The target is a predicted Fe-Mo cluster-binding protein of the NifX family, from Gammaproteobacteria. Its sequence, which may be one domain of the protein, is: MKIAVTSQNRKTVTGHAGRCRRFWIYTVDGGEVADKTLLELSKEESFHDSDSNAPHPLDGVDVLLTGGMGPGLAQRMARKGTEAQVTSETDPDAAIKHYLDSRAG

The starting binder is a nanobody (VHH) of 121 residues: QVQLVETGGGLVQPGGSLRLSCAASGFTFSNYNMGWARQVPGKGLEWVSYILSNGVTIYQDSVKGRFTISRDNAKSTVYLQMNSLKPEDTAVYYCATWYWDARYGGLAFSWGQGTQVTVSS

Here is the predicted structure of the unmutated complex.
């Protein structure tokens, strides 16, 4: 399972997903984080500036966690089978832990 | 090495049908996204349809309801069934596969050589 977290400054969860260009990609195996990798998009690849009908670097990610998103992005994620959630956590690792704990319970 | 081989193009009349096939080799097919793009004369390359590794299908608006993408993982093949063809569908159709390559910081695409589709009365 792959979970993306918006993190423009690479330290905290970004409050708006559309223009965000940096994402922590967590690979989760058996309920545990197996890998954490930074994905950096060009400006043209941001959700705001990219063609929603074209292949996107985040296609096939299972979950997107962010501090905020608009309804257009939520619809875009749902269309491609990505679960999108708004998190109040400011630490990307904490956002992942909170998400994984909520699925177990 | 990744290889993609398109077949099934040709000349058809408006309203006709064609089925494009793309045989893939050199990678674990079921883990990759697959799709079709076309080069329309006088225009740039545009995405027509793709199928994600999770099975989700995406279509450009001009082909929705007329084209159907599917994949057969056992045969490592992606298909594009094209119905109700119009002259504006005339293009070279390219099969593609892609993945995120962390070393290059972006999508890595592999392309077929293309197959011509001509819709003319």
């Amino acid at each position: 399972m792959k979970i993306a977290v918006t993190s423009q400054n690479r330290k905290t969860v970004t409050g708006h997903a559309g223009r965000c260009r940096r994402f922590w990609i967590y690979t989760v195996d058996g309920g545990e984080v197996a890998d954490k990798t930074l994905l950096e998009l060009s400006k043209e690849e941001s959700f705001h500036d990219s063609d929603s009908n074209a292949p996107h670097p985040l296609d096939g990610v299972d979950v997107l966690l962010t501090g905020g998103m608009g309804p257009g992005l939520a619809q875009r994620m749902a269309r491609k089978g990505t679960e999108a959630q708004v998190t109040s956590e400011t630490d990307p690792d904490a956002a992942i832990k909170h998400y994984l704990d909520s699925r177990a319970g | 090495q990744v290889q993609l081989v398109e077949t099934g193009g040709g000349l058809v009349q408006p309203g006709g049908s064609l089925r494009l096939s793309c045989a893939a080799s050199g990678f674990t097919f079921s883990n990759y996204n697959m799709g079709w793009a076309r080069q329309v004369p006088g225009k740039g390359l545009e995405w027509v349809s793709y199928i994600l590794s999770n099975g989700v299908t995406i279509y450009q608006d001009s082909v929705k309801g007329r084209f159907t993408i599917s994949r057969d993982n056992a045969k490592s093949t992606v298909y594009l069934q094209m119905n109700s063809l119009k002259p504006e569908d005339t293009a070279v159709y390219y099969c593609a596969t892609w993945y995120w390559d962390a070393r290059y910081g972006g999508l890595a695409f592999s392309w077929g050589q293309g197959t011509q589709v001509t819709v003319s009365s």

Numbering runs sequentially along each chain and follows no antibody scheme. The site centres on a target loop containing Asn53, Ala54, Pro55, His56, Pro57 and Asp59. It is flanked by the helical residues Arg79 and Lys80 and by a stretch running from Leu39 to Glu45. The nanobody's CDR2 lies against the loop and the helix, while its CDR3 covers the prolines and reaches Leu39.

All structures and binding effects here are computed, not measured, and could be mistaken. Each variant is built on and compared with the best design so far, called the template.

## Variant 1: F109Y

The binder's Phe109, in CDR3, packs against the target's Pro55, and F109Y adds a hydroxyl to its ring. If you make this change, predicted binding drops sharply. The variant cannot be placed reliably on the target. The hydroxyl may be hard to accommodate in these surroundings, though no contacts are available to confirm that. The starting design remains the template.

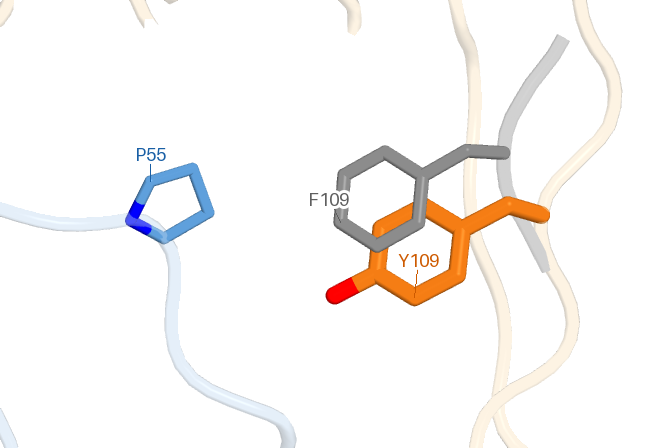
F109Y beside the target's Pro55, with the old side chain in gray, the new one in orange and target residues in blue. The close-ups each come from a single predicted structure, whose polar contacts are dashed; the text counts only contacts that most of the models share.

## Variant 2: Y104S

Tyr104 in the binder's CDR3 has no consistent contact with the target, and Y104S replaces its ring with a small polar side chain. The predicted effect on binding is negative. No dependable binding arrangement emerges, and since the tyrosine had no steady partner, the contacts do not explain the loss. The change is dropped.

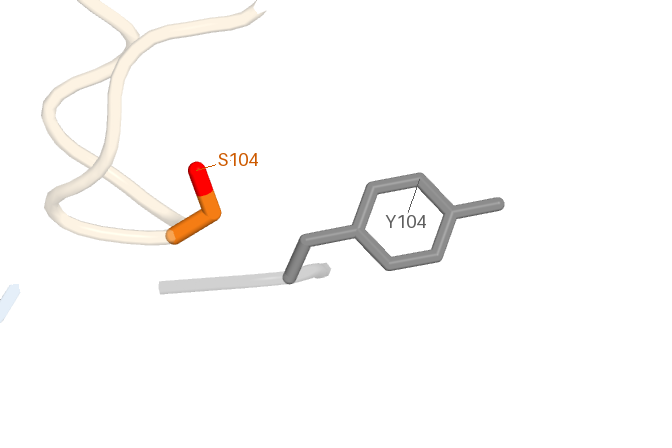
Y104S overlaid on the template's pose, with no target residue near enough to draw.

## Variant 3: N54Q and I58P

In CDR2, the binder's Asn54 hydrogen bonds to the backbone of the target's Lys80, and its Ile58 packs against Arg79 and Lys80. With N54Q and I58P applied, predicted binding is roughly maintained. Gln54 gives up the hydrogen bond and rests against the target's Gly60, while Pro58 keeps only the Lys80 contact. This edge of the interface seems tolerant, although the changes could also be offsetting each other. Neither is kept.

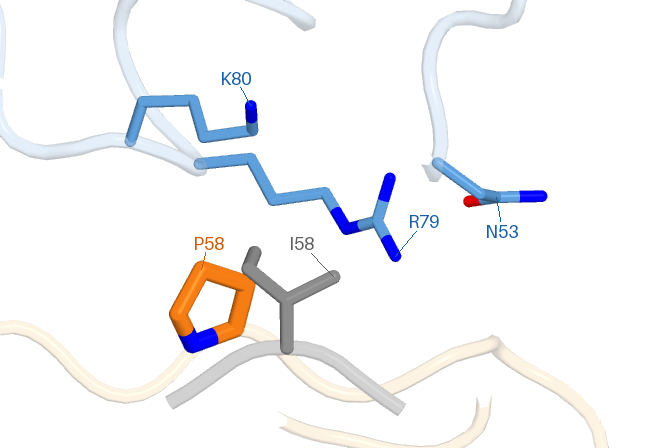
I58P with the target's Asn53, Arg79 and Lys80.

## Variant 4: N31L and V56N

The binder's Asn31, in CDR1, has no stable target contact, while Val56 in CDR2 lies against the target's Lys80. With N31L and V56N, the binder is predicted to hold the target much less firmly, and its placement becomes uncertain. Lysine has a long hydrocarbon stem that may suit valine better than polar asparagine, but the new leucine could also be responsible. The template is unchanged.

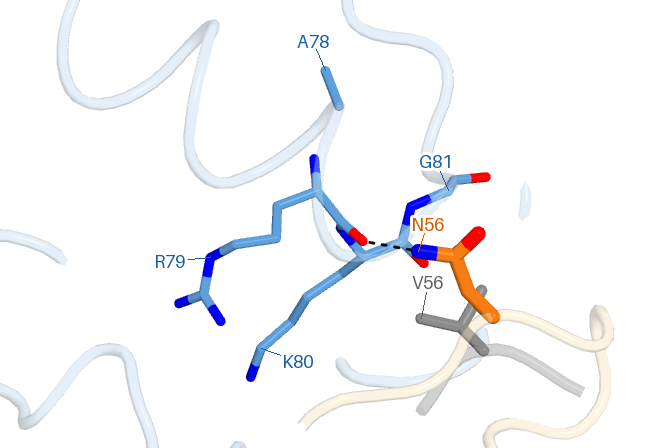
V56N with the target's Ala78, Arg79, Lys80 and Gly81.

## Variant 5: N33H and F109Y

The binder's Asn33, in CDR1, only grazes the target's Asp59, and its Phe109 packs against Pro55. Against the template, the variant carrying N33H and F109Y wins on predicted affinity. His33 packs against Asp59 and hydrogen bonds to its backbone, while Tyr109 has only marginal contact with Pro55.

Because F109Y alone fares badly, the comparison with variant 1 points to the histidine as the helpful change. Its ring probably provides the reach and packing surface that asparagine lacks. Both changes enter the template.

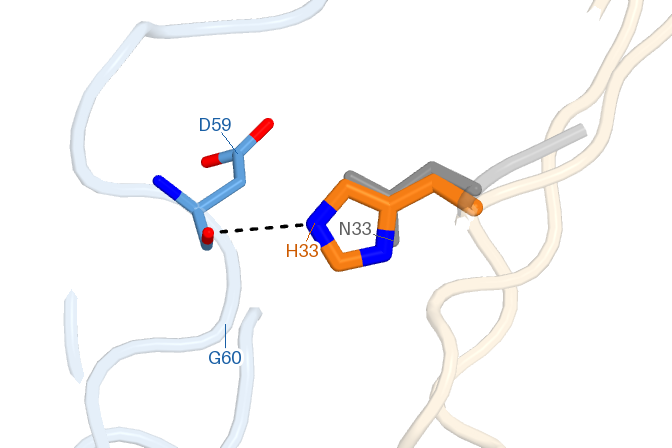
N33H with the target's Asp59 and Gly60.

## Variant 6: Y59I

Tyr59, in the binder's CDR2, just brushes the target's Arg79. If you make Y59I, predicted binding goes up. Ile59 is similarly peripheral, but its neighbours shift: the binder's framework residue Trp47 picks up packing against the target's Ala54, and Ile58 loses its contact with Arg79. The benefit may be indirect, arising from a small adjustment in how the nanobody sits. This variant becomes the template.

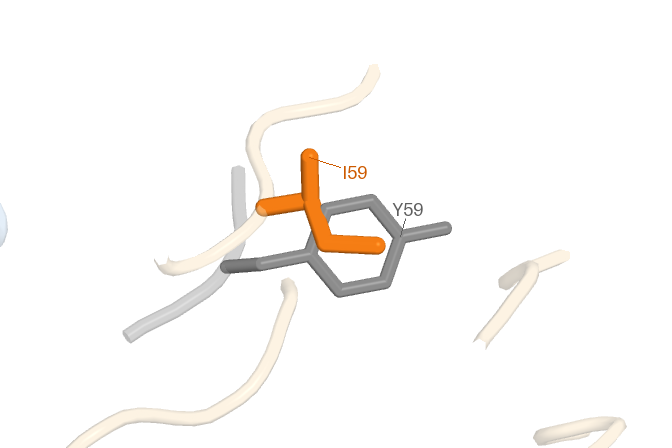
Y59I, with no target residue within drawing range.

## Variant 7: Y50I and L52N

The binder's Tyr50, in CDR2, hydrogen bonds to the backbone of the target's Asn53 and Ala54, and also to Lys80. It packs along Asn53, Ala54 and Pro55, while the binder's nearby Leu52 rests on Asp59. The predicted effect of Y50I with L52N is strongly negative, and no convincing complex is found. Isoleucine cannot make tyrosine's side-chain hydrogen bonds, and asparagine offers less nonpolar surface than leucine. Either could account for the loss, and both are discarded.

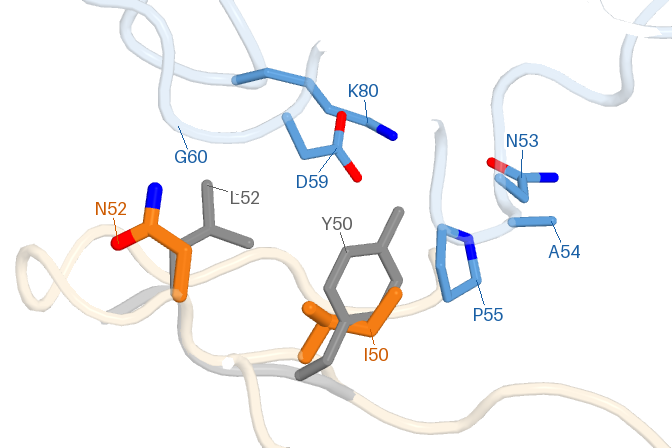
Y50I and L52N overlaid on the template's pose, with the target's Asn53, Ala54, Pro55, Asp59, Gly60 and Lys80.

## Variant 8: L52D

This variant alters only the binder's Leu52, which packs against the target's Asp59. With L52D applied, predicted binding is greatly reduced, and the nanobody has no well-defined position on the target. The change replaces a nonpolar surface and would put a negative charge beside another, so lost packing and repulsion are both plausible causes. Leu52 stays.

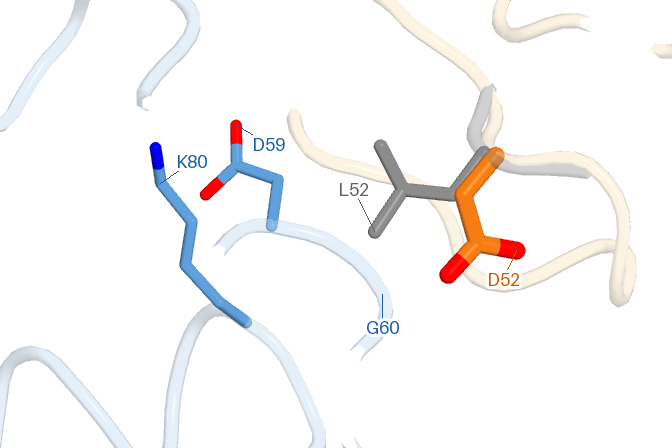
L52D overlaid on the template's pose, with the target's Asp59, Gly60 and Lys80.

## Variant 9: H33K

The binder's His33 hydrogen bonds to the backbone of the target's Asp59, and H33K offers that acidic residue a positive partner. With this change, the binder is expected to hold the target far less firmly. No reliable pose is obtained. The histidine's bond is to the main chain, so a compact, well-placed ring probably matters more here than an opposite charge on a flexible side chain. His33 is retained.

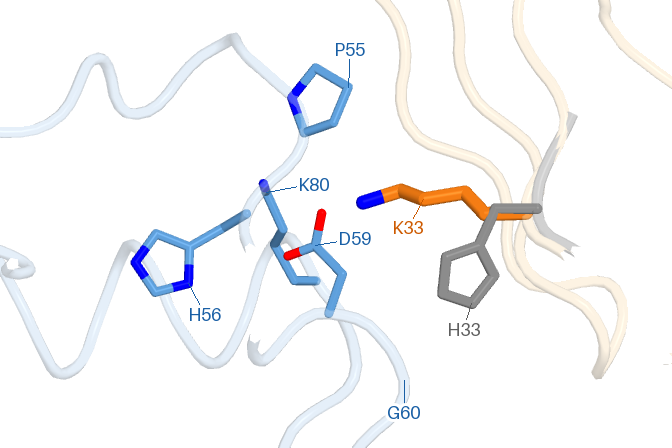
H33K overlaid on the template's pose, with the target's Pro55, His56, Asp59, Gly60 and Lys80.

## Variant 10: Y50R

The binder's Tyr50 links the target's Asn53–Pro55 segment to Lys80, and Y50R substitutes another large side chain capable of hydrogen bonding. Against the template, this variant loses heavily on predicted affinity, with no trustworthy placement. Arginine would bring a positive charge near the target's Lys80 and remove the aromatic ring. Together with variant 7, this suggests that the site favors tyrosine's combination of flat surface and hydroxyl. The template keeps Tyr50.

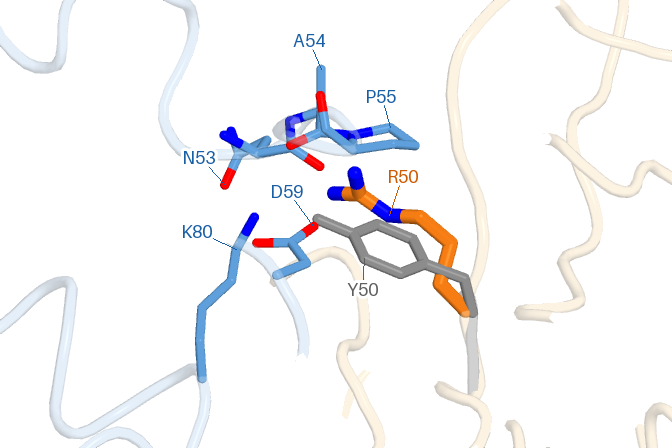
Y50R overlaid on the template's pose, with the target's Asn53, Ala54, Pro55, Asp59 and Lys80.

## Variant 11: W100F and L107Y

In CDR3, the binder's Trp100 packs against the target's Leu39 and Pro57, and its Leu107 fits against Pro55, His56 and Pro57. If you make W100F and L107Y together, predicted binding falls steeply, and the complex can no longer be modelled with confidence. A bulky tyrosine may crowd the loop that leucine fits, but this variant cannot separate that effect from the smaller ring at position 100. The pair is rejected.

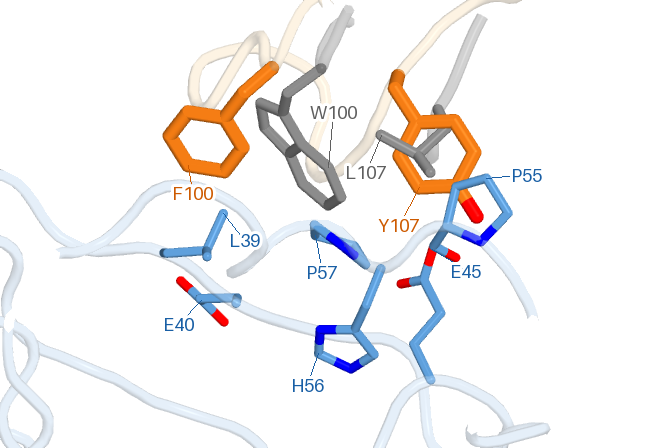
W100F and L107Y overlaid on the template's pose, with the target's Leu39, Glu40, Glu45, Pro55, His56 and Pro57.

## Variant 12: I59K and Y109I

The binder's Ile59 and Tyr109 make only glancing contact with the target's Arg79 and Pro55, respectively. The effect of I59K with Y109I on computed binding is strongly negative. Lys59 still grazes Arg79, and Ile109 has no steady partner. Elsewhere, the binder's Trp47 loses its packing on Ala54, while its Ile58 gains Arg79 and its Trp100 gains Ile25.

This reverses the shifts seen in variant 6, so the nanobody may be seated less favorably. Like charges near the target's Arg79, or the missing ring at binder position 109, could each contribute. Neither change is adopted.

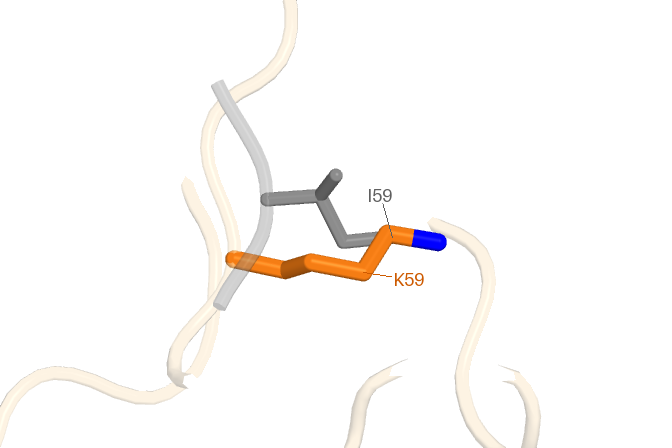
I59K, with no target residue close enough to show.

## Variant 13: T57K

Thr57, in the binder's CDR2, makes only slight contact with the target's Arg79. With T57K applied, binding is predicted to stay about level. Lys57 finds no consistent partner and probably points into solvent, where its length and charge matter little. The template keeps threonine.

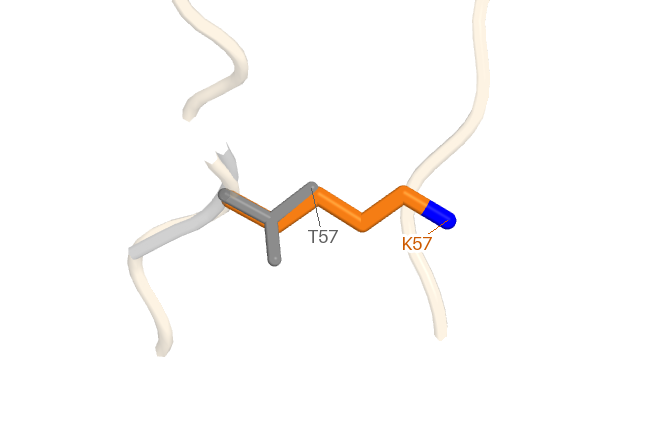
T57K, with no target residue near enough to draw.

## Variant 14: L52A

L52A shortens the binder's Leu52, which lies against the target's Asp59, without introducing a charge. With this change, the binder is predicted to grip the target much more weakly, and its pose is unresolved. Repulsion therefore cannot be the whole explanation for the losses at this position. Alanine, aspartate and asparagine all lack leucine's nonpolar bulk, which is probably what the site needs. Leucine is kept.

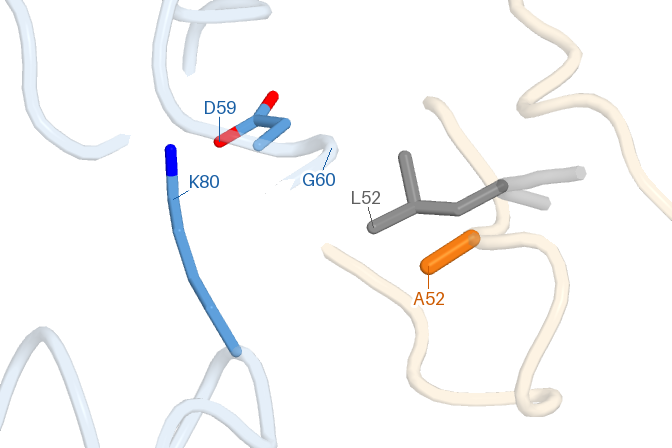
L52A with the target's Asp59, Gly60 and Lys80.

## Variant 15: Y104S

Y104S returns, now on a template carrying N33H, Y59I and F109Y. The binder's Tyr104 still has no steady target contact. Against this template, the variant wins on predicted affinity. Ser104 only skims the target's Ser42, but the binder's neighbouring Gly105 forms a backbone-to-backbone hydrogen bond with that residue. The binder's His33 also regains packing against Asp59.

Removing the ring may let CDR3 settle closer to the target. Since the same change is unfavorable in variant 2, that benefit apparently depends on the rest of the binder. Y104S is carried forward.

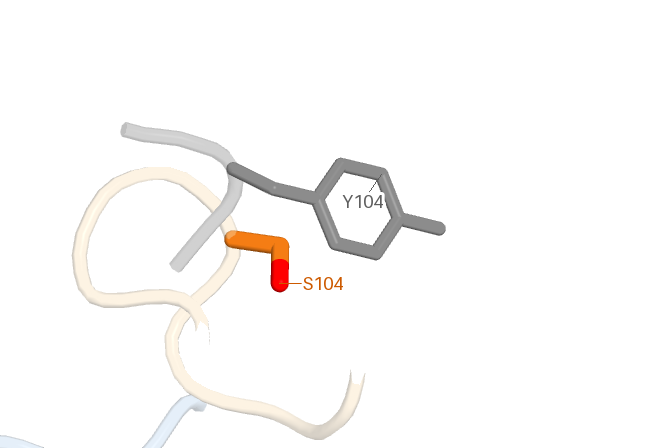
Y104S, with no target residue within drawing range.

## Variant 16: W100F and G106S

The binder's Trp100 packs against the target's Leu39 and Pro57, while its Gly106 lightly touches Glu45 and Pro57. If you make W100F and G106S, predicted binding rises. Phe100 keeps the tryptophan's packing partners, Ser106 hydrogen bonds to the target's Ser42, and the backbone of the binder's Gly105 bonds further to that serine.

The added polar contacts plausibly secure CDR3, though neither change can be credited alone. Phenylalanine is evidently acceptable here, which makes L107Y the likelier problem in variant 11, albeit on a different template. Both changes are kept.

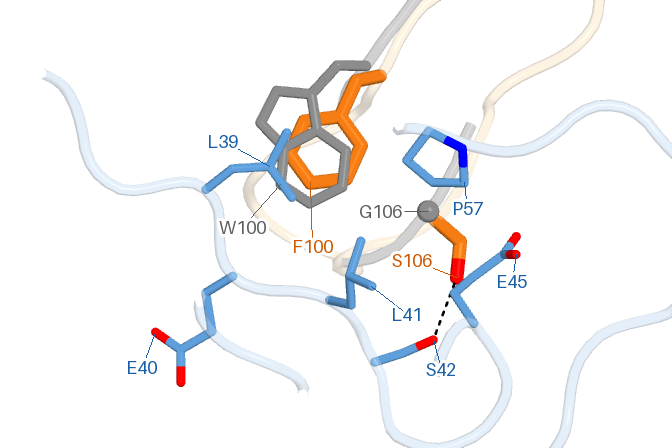
W100F and G106S with the target's Leu39, Glu40, Leu41, Ser42, Glu45 and Pro57.

## Variant 17: F100L and S106G

The binder's Phe100 covers the target's Leu39 and Pro57, and its Ser106 hydrogen bonds to Ser42. The predicted effect of F100L with S106G is negative. Leu100 still reaches Leu39 and Pro57, but Gly106 merely brushes Glu45 and Pro57. The serine's hydrogen bond disappears, as does the additional bond from the binder's Gly105. This supports a role for Ser106, although losing the aromatic ring may also matter. The template stands.

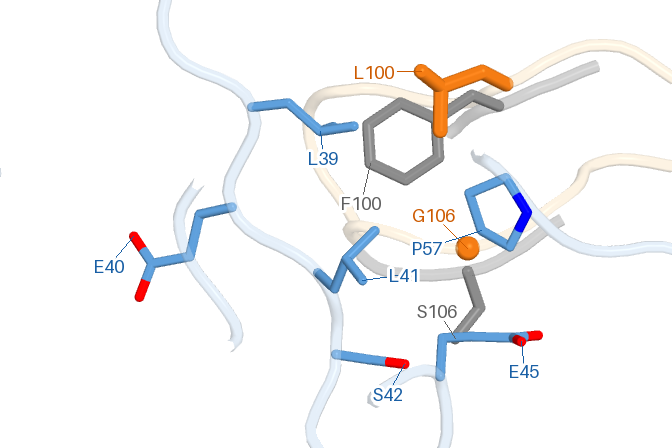
F100L and S106G with the target's Leu39, Glu40, Leu41, Ser42, Glu45 and Pro57.

## What the target wants from a binder

The best design is variant 16, which carries N33H, Y59I, W100F, Y104S, G106S and F109Y. Its interface is modelled with confidence, and its predicted binding is far better than that of the starting nanobody.

Its sequence is: QVQLVETGGGLVQPGGSLRLSCAASGFTFSNYHMGWARQVPGKGLEWVSYILSNGVTIIQDSVKGRFTISRDNAKSTVYLQMNSLKPEDTAVYYCATWYFDARSGSLAYSWGQGTQVTVSS

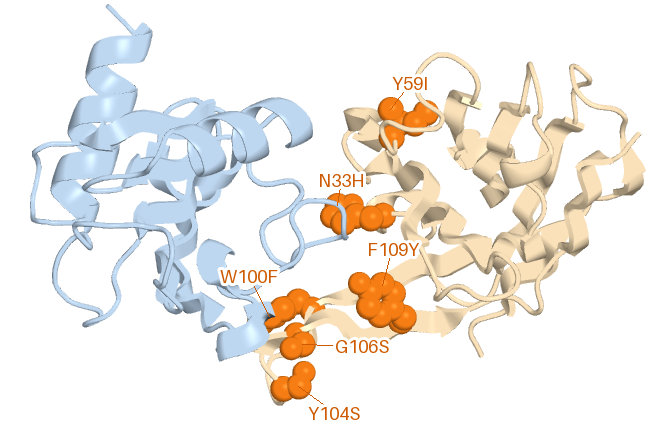
The whole final complex, with the target in pale blue, the binder in pale orange and side chains that differ from the start as orange spheres.

The predictions favor nonpolar cover over the target's Ala54–Pro57 segment and Leu39, supplied by the binder's Trp47, Trp98, Phe100 and Leu107. Beside that patch, they favor tyrosine at binder position 50, where it bonds to both the loop backbone and Lys80. The target's Asp59 is best met by histidine at position 33, for a backbone hydrogen bond, and leucine at position 52, for packing.

Along the target's helix, the binder's Val56 and Ile58 pack against Lys80, and Ile59 makes a backbone hydrogen bond with Arg79 in the final model. Near the target's Ser42, the predictions favor small residues at binder positions 104 to 106, with Gly105 and Ser106 supplying hydrogen bonds. The benefit of Ser104 appears only on the improved template.

The clearest things to avoid are a charged residue at binder position 33, 50 or 52, and a smaller side chain at 52. Asparagine at 56, tyrosine at 107, lysine at 59 and isoleucine at 109 are also suspect, though each is seen only alongside another change. Positions 54, 57 and 58 appear more forgiving, while tyrosine at 109 is tolerated only in designs that also carry His33.